# Tuning an antibody Fv against the UPF0102 protein AQUSIP_16680

The target is AQUSIP_16680, a UPF0102 family protein from Gammaproteobacteria. The site spans a helical face, neighbouring strands and loops, and the C-terminal tail. All structures and outcomes here are computed, not measured.

Target sequence: MIMQDISRKKLGQLKELEAKRFLQGNGLALIEQNYRCYHGEIDLIMRDRDDIVFVEVRSRRRLDYGRAAETVNKNKQTKLARTAMHFLQKRDWLYKVNSRFDIIAMQKVDGEWQLEWIKNAFFSGI

Starting Fv: VH: EVQLQQSGAELVRPGALVKLSCKASGFTIDSRGIHWVKQRPEQGLELIGWIYPGGDNIIYDPKFQDKASITADTSSNTAYLQLSSLTSEDTAVYYCARKERPGLRYWGQGTTLTVSS VL: DIKMTQSPSSMSASLGESVTITCKASRDVLIFLSWYQQKPWKSPKTLIYYTSKLADGVPSRFSGSGSGQDYSLTISSLESDDTATYYCLQSFFNLRTFGSGTKLELK

Predicted starting complex, target first:
């Protein structure tokens, strides 16, 4: 039981690290990771040129259905949006920057990570 | 400056297919979502869907799922709306628009589509 | 999917009056609510975003308020140039949704 919990936590940390490396290799700069407030948590916060990118890292749900299968449910979207607004407000960026929400959907196949980067996975009013 | 230039008015027959264009300048469409909006004569605004070309992300309102096809060509910086199996219900002005912050700040001039026998 | 109920559908008001237009969402839209003005044969123009933030060049006699599911646009000191149709738009969910519109006539 304890070992299963540790393994699950380590897997999550490895996925975030690999997602971060992937995004950095694609030209995004890290601003912050594991940003947390009362409303929730955001796995990665990146800069892509003029945009602030809020990233959700998760296990891939279905490979053959693509982006539709990787959508974030409305409850999670609400938590992410509130957390993102909190971050932007703390930086005095609310109303001043463009932003988006991306998903990194991950699966380990034959010892290697397979990633799908779903840009602008849901529309944020931010 | 940011501009969206739409293709000219179309007069088409029922059952036909039409492809409307929206050419962007002042930004690259791969970094911004492009929305398509329908407005029937003396009616309100209806979102058809949007495309985020940089991520191949396309979303449709369900009532347009079988009517509309949204595409983009990043090399020409142009988004497209294709409408099929046209009926009189498709007679409308069609706008393209781009987000700035929370709103659809930049709008094309609109393309009038008339479906007539 | 989110239903936006806008009221009234039409109204008449006199120069110098104040009017309020309301927009109710079927779900919490977290202040991601914008207001647009559309004059005949013109593209819509953004008035307000983030519920209460005026877009550049919009006169301060336009104001927005609200939270959660309930939002309003107030136009004070009406001018003849304010004759238009007004729309709200929710931008929180992937499929943005317009209100049905409010036609404002001055007289």
């Amino acid at each position: 039981m304890i070992m299963q919990d540790i393994s699950r936590k380590k897997l999550g940390q490895l996925k975030e690290l690999e997602a971060k490396r992937f995004l950095q290799g694609n030209g995004l700069a890290l601003i912050e990771q594991n940003y947390r407030c009362y409303h929730g948590e955001i796995d990665l916060i990146m800069r892509d040129r003029d945009d602030i990118v809020f990233v959700e890292v998760r296990s891939r749900r279905r490979l053959d259905y693509g982006r539709a299968a990787e959508t974030v449910n409305k409850n999670k979207q609400t938590k992410l949006a509130r957390t993102a607004m909190h971050f932007l407000q703390k930086r005095d960026w609310l109303y001043k920057v463009n932003s988006r929400f991306d998903i990194i959907a991950m699966q380990k196949v034959d010892g290697e990570w397979q990633l799908e980067w779903i840009k602008n996975a849901f529309f944020s009013g931010i | 400056e940011v501009q969206l230039q739409q293709s000219g008015a179309e007069l088409v027959r029922p059952g036909a297919l039409v492809k409307l264009s929206c050419k962007a300048s002042g930004f690259t469409i791969d970094s911004r979502g492009i929305h398509w909006v329908k407005q029937r004569p003396e009616q309100g605004l209806e979102l058809i869907g949007w495309i985020y070309p940089g991520g191949d992300n396309i979303i449709y309102d369900p009532k347009f799922q079988d009517k509309a096809s949204i595409t983009a060509d990043t090399s020409s910086n142009t988004a497209y709306l294709q409408l099929s199996s046209l009926t009189s219900e498709d007679t409308a002005v069609y706008y393209c628009a781009r987000k700035e912050r929370p709103g659809l700040r930049y709008w094309g001039q609109g393309t009038t589509l008339t479906v007539s026998s | 999917d989110i239903k936006m109920t806008q009221s009234p559908s039409s109204m008449s008001a006199s120069l110098g009056e104040s009017v309020t237009i309301t927009c109710k969402a079927s779900r919490d839209v977290l202040i991601f609510l914008s207001w647009y003005q559309q004059k005949p044969w013109k593209s819509p123009k953004t008035l307000i975003y983030y519920t209460s933030k005026l877009a550049d060049g919009v006169p301060s006699r336009f104001s927005g308020s609200g939270s959660g599911q309930d939002y309003s646009l107030t136009i004070s000191s009406l001018e003849s140039d304010d004759t238009a149709t007004y729309y709200c738009l929710q931008s929180f969910f992937n499929l943005r949704t317009f209100g049905s519109g409010t036609k404002l006539e001055l007289k």

Numbering runs sequentially along each chain. Binder residues are marked heavy or light, and unmarked residues belong to the target. Each variant is built on the parent, the best design so far.

## Heavy G33I + heavy N57R

The predicted consequence of heavy G33I + heavy N57R is greatly strengthened binding. Heavy N57 hydrogen-bonds to the N120 backbone, whereas arginine reaches the backbone of K119, N120 and A121 and lies against I118 and A121. Its length and multiple donors probably suit this stretch of main chain. Heavy I33 grazes N120 and S124, where glycine has no lasting contact. Their contributions cannot be separated, and both carry forward.

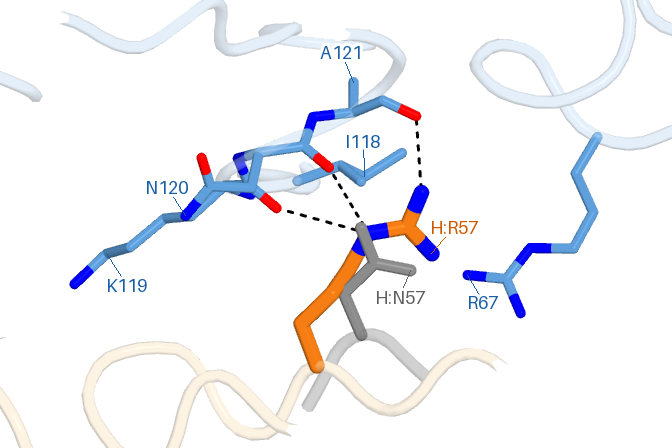
Heavy N57R beside R67 and I118 to A121, with the old side chain gray, the new one orange and target residues blue. In every panel, a dashed line is a polar contact in that particular model; the description keeps to bonds found in a majority of the models.

## Heavy R57W + light N94S

It would seem that heavy R57W + light N94S leaves predicted affinity far lower. In the parent, both positions hydrogen-bond to the A121 backbone, but the variant cannot be placed reliably. Tryptophan may be unable to reproduce arginine's bonding, and serine may be too short.

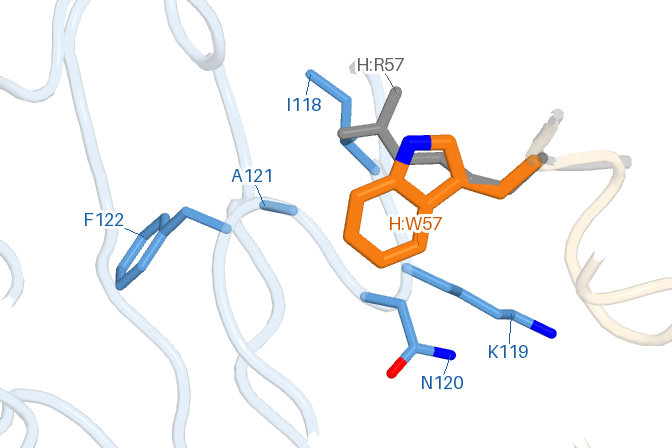
Heavy R57W near I118 to F122, overlaid on the parent's pose.

## Heavy R57F + heavy R101F

Computed against the parent, heavy R57F + heavy R101F is strongly negative for binding, and no dependable arrangement emerges. Both arginines bond to target backbone, heavy R101 at K96. A phenyl ring cannot donate such hydrogen bonds, which plausibly explains the loss.

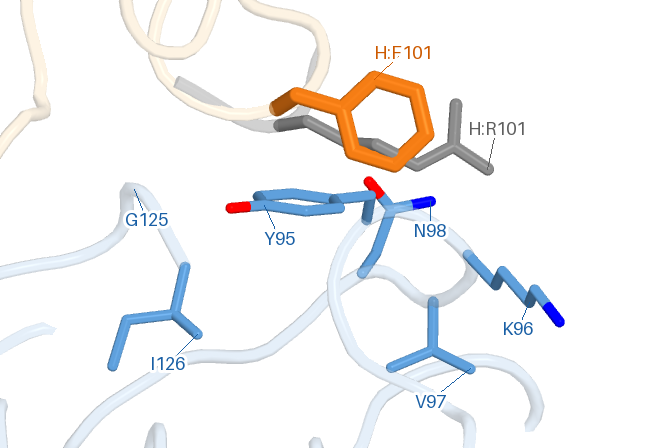
Heavy R101F near Y95 to N98, G125 and I126, overlaid on the parent's pose.

## Heavy W50F + light F32I

The expected consequence of heavy W50F + light F32I is much weaker binding. Light F32 rests against M85, G125 and I126, which isoleucine only brushes, so a broad ring may be needed between helix and tail. Heavy F50 also gives up tryptophan's marginal contact with N120, and heavy R57 and heavy K99 lose bonds to A121 and S124, respectively.

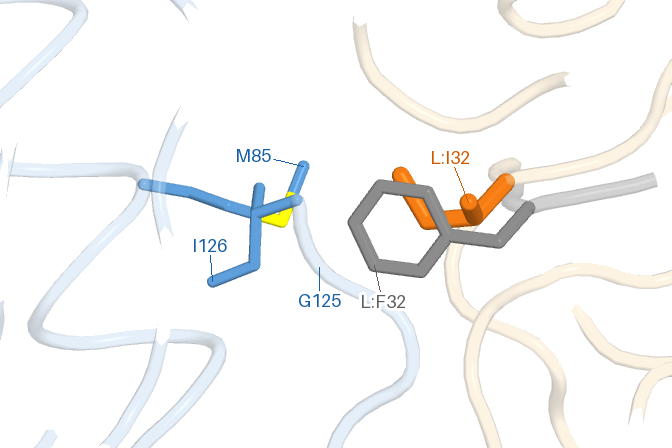
Light F32I beside M85, G125 and I126.

## Heavy I33G + light F32L

Heavy I33G + light F32L appears to leave modelled affinity lower. Leucine keeps G125 and I126 but loses M85, while glycine drops the faint contacts with N120 and S124. The heavy G54 backbone bond to K119 also disappears. Reduced packing at either substituted position could be responsible.

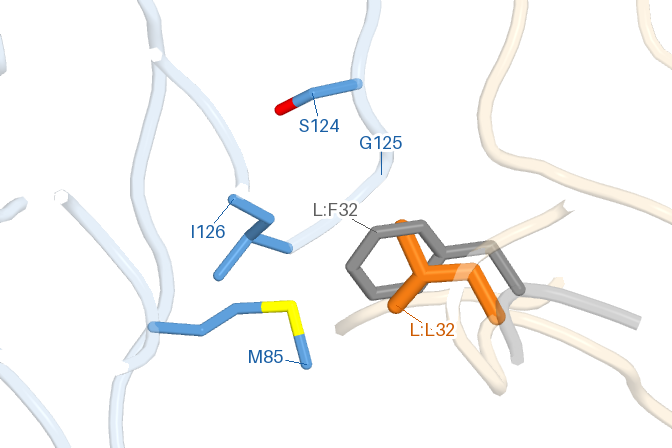
Light F32L beside M85 and S124 to I126.

## Light R27K + light K53S

Relative to the parent, light R27K + light K53S computes as negative for binding. Light R27 lies along K74 and hydrogen-bonds to N75. Lysine holds neither, suggesting that charge alone is insufficient. Light S53 stays against Y95 and adds a hydrogen bond, but the variant also loses the salt bridge from light D28 to R82.

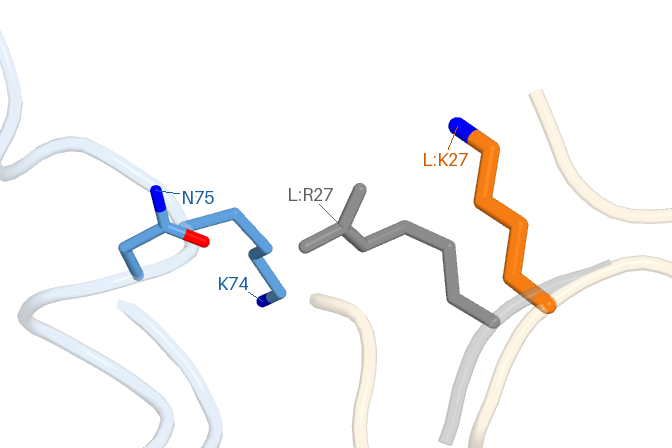
Light R27K beside K74 and N75.

## Heavy G55N + light F32Y

Heavy G55N + light F32Y results in sharply weakened predicted binding. Tyrosine retains the ring's contacts, and asparagine meets K119 more fully than glycine, although heavy G54 loses its backbone bond there. The contacts hardly explain so large a drop. The loop may need glycine's conformational freedom, or the added hydroxyl may be costly to bury.

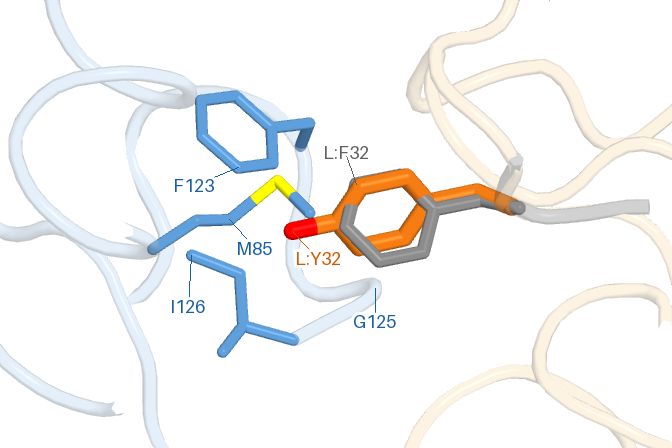
Light F32Y beside M85, F123, G125 and I126.

## Heavy S31N + heavy P102S

It would seem that heavy S31N + heavy P102S leaves computed affinity higher. Heavy S31 only skims D51, whereas asparagine settles against R49, and neighbouring heavy D30 gains a salt bridge to that arginine. Heavy P102S trades a glancing contact with G125 for one with I126, while heavy R101 regains a bond to the Y95 backbone. Better engagement of R49 is one plausible cause, and both substitutions join the parent.

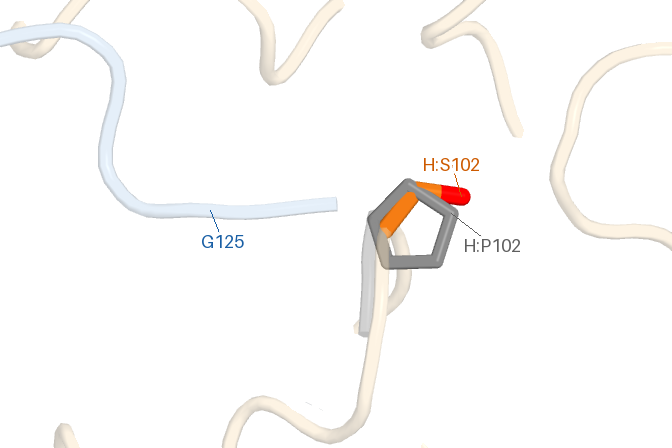
Heavy P102S beside G125.

## Heavy G55K + light F32V

Computed against this new parent, heavy G55K + light F32V is strongly negative for binding, with no trustworthy placement on the target. Valine is probably too small to replace the ring against M85, F123 and I126. Lysine would also bring positive charge near K119, which glycine only grazes.

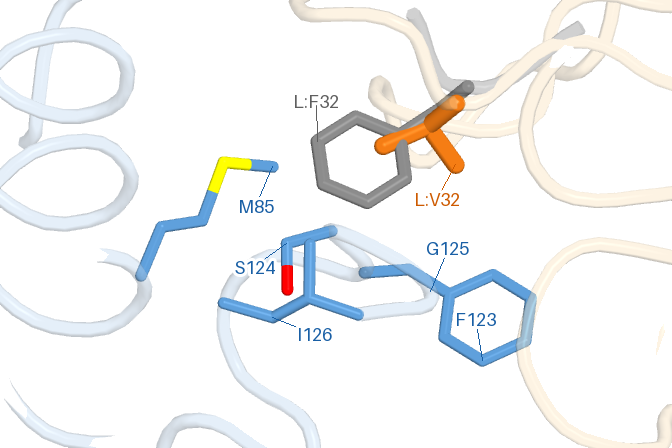
Light F32V with M85 and F123 to I126.

## Heavy N31T + light K53R

The predicted consequence of heavy N31T + light K53R is essentially preserved binding. Threonine loosens the contact with R49 and skims D51, arginine leans on Y95 as lysine does, and heavy R32 picks up N98. Both positions seem to tolerate similar chemistry, and the parent stays unchanged.

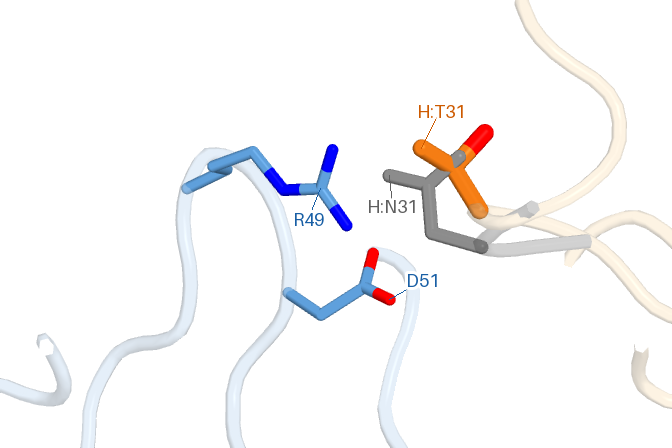
Heavy N31T beside R49 and D51.

## Heavy D30W + light D28W

Heavy D30W + light D28W seems to leave expected affinity lower. Each aspartate forms a salt bridge, heavy D30 with R49 and light D28 with R82. Heavy W30 still lies against R49, but light W28 scarcely reaches R82. Aromatic bulk is apparently a poor exchange for charge pairing here.

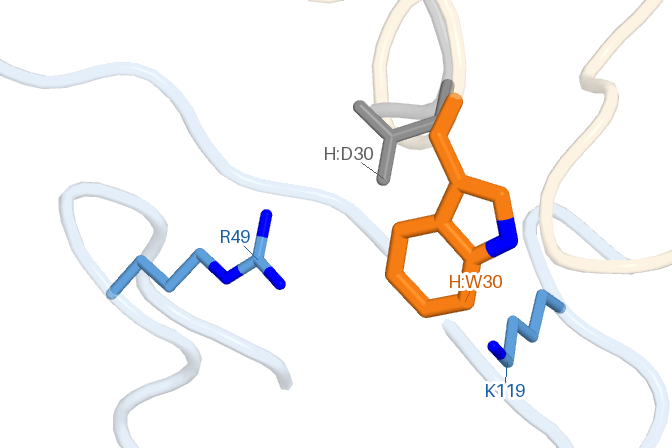
Heavy D30W beside R49 and K119.

## Light F92Y + light L95N

Against the parent, the computed outcome of light F92Y + light L95N is about flat for binding. Tyrosine keeps A81, exchanges F123 for S124 and hydrogen-bonds to T78. Light position 95 stays clear of the target with either residue. The new bonds may merely offset desolvation and lost packing, and neither substitution is kept.

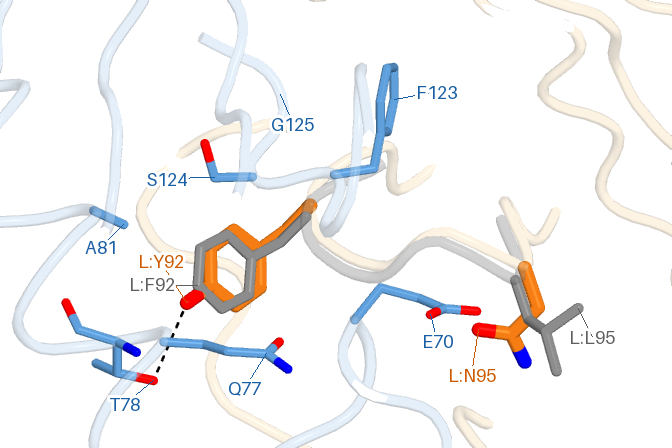
Light F92Y + light L95N with target residues including T78, A81, F123 and S124.

## Heavy G54D + light S91L

The modelled consequence of heavy G54D + light S91L is strengthened binding. Aspartate retains glycine's backbone bond to K119 and adds salt bridges to R49 and K119, which presumably outweigh its closeness to the like-charged D48. Light L91 brushes the tail much as serine does, and light N94 gains a bond to the N120 backbone. Charge pairing is an attractive explanation, though no variant isolates it. Both substitutions carry forward.

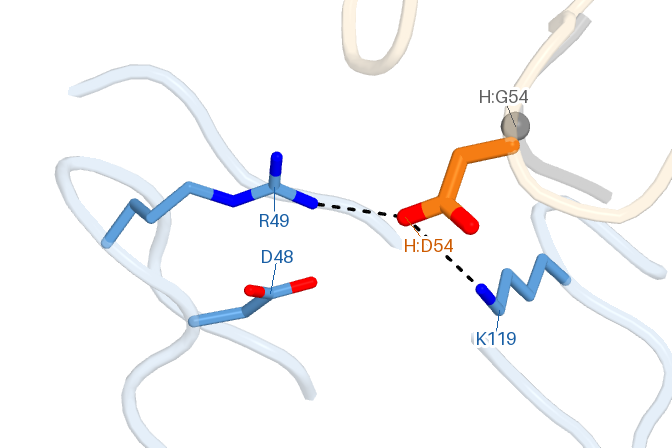
Heavy G54D beside D48, R49 and K119.

## Light L30K + light I31V

It would seem that light L30K + light I31V leaves predicted affinity lower. Light L30 sits against T78 and R82. Lysine keeps T78 but puts positive charge beside R82, and the light D28 salt bridge is lost. The shorter valine also lets go of M85, so repulsion and poorer packing may both contribute.

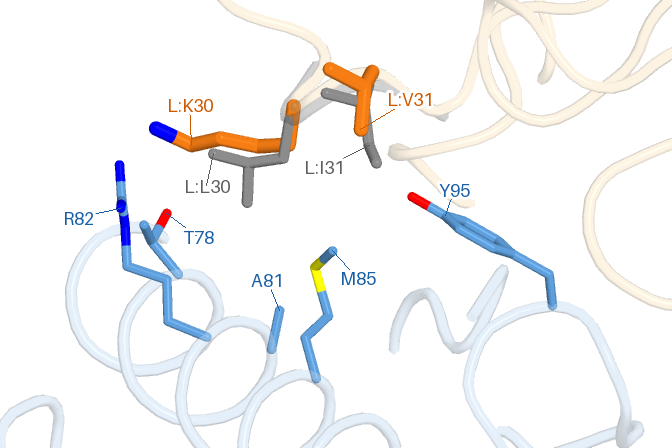
Light L30K + light I31V beside T78, A81, R82, M85 and Y95.

## Heavy R101D + light L30D

Computed against the parent, heavy R101D + light L30D is strongly negative for binding, leaving the binding geometry uncertain. Heavy R101 bonds to the Y95 backbone and runs along K96 to N98, while light L30 covers T78 and R82. Although K96 and R82 are basic, aspartate probably lacks the reach and donors for the first role and the nonpolar surface for the second.

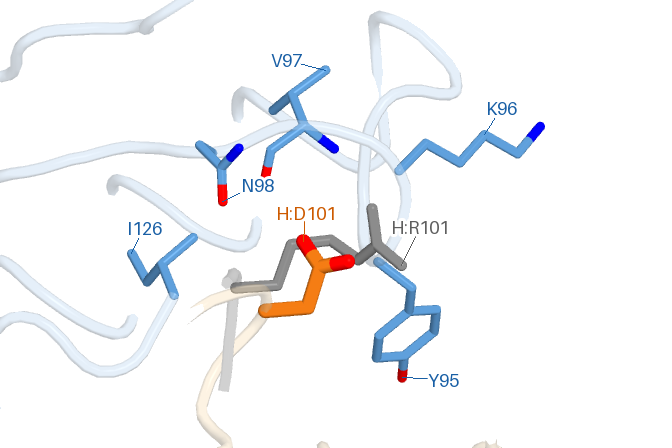
Heavy R101D near Y95 to N98 and I126, overlaid on the parent's pose.

## The resulting design

The best design carries heavy S31N + heavy G33I + heavy G54D + heavy N57R + heavy P102S + light S91L. It is predicted to bind far better than the starting Fv, with a confidently modelled interface.

Final Fv: VH: EVQLQQSGAELVRPGALVKLSCKASGFTIDNRIIHWVKQRPEQGLELIGWIYPDGDRIIYDPKFQDKASITADTSSNTAYLQLSSLTSEDTAVYYCARKERSGLRYWGQGTTLTVSS VL: DIKMTQSPSSMSASLGESVTITCKASRDVLIFLSWYQQKPWKSPKTLIYYTSKLADGVPSRFSGSGSGQDYSLTISSLESDDTATYYCLQLFFNLRTFGSGTKLELK

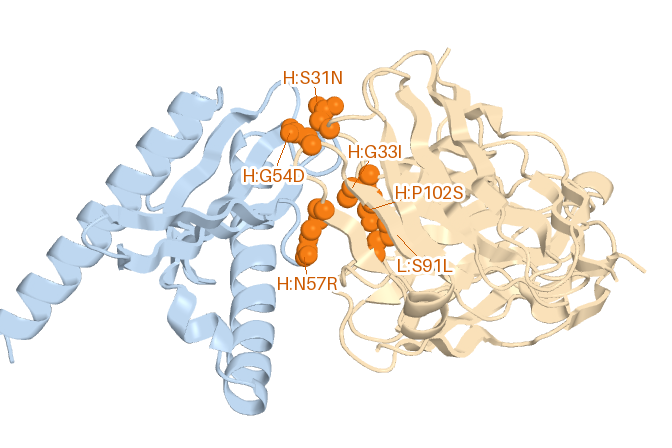
The whole final complex, with the target pale blue, the binder pale orange and side chains that differ from the start as orange spheres.

## What this target wants

On the heavy chain, the predictions favor long hydrogen-bond donors facing target backbone: heavy R57 along K119 to A121, and heavy R101 at the Y95 loop. They also favor acids at heavy 30 and 54 facing the basic patch of R49 and K119. Heavy R32, heavy Y52 and heavy K99 engage D51, R100 and S124, respectively, but remain untested.

On the light chain, they favor nonpolar cover for the helix and tail: light L30, light I31, phenylalanine at light 32, and phenylalanine or tyrosine at light 92. Light D28 pairs with R82, and light N94 bonds to the backbone at the start of the tail.

Because substitutions come in pairs, individual preferences are inferences. With that caveat, the predictions argue against replacing heavy R57, heavy R101, heavy G55 or light F32, exchanging salt-bridging aspartates for tryptophan, and placing either charge at light 30.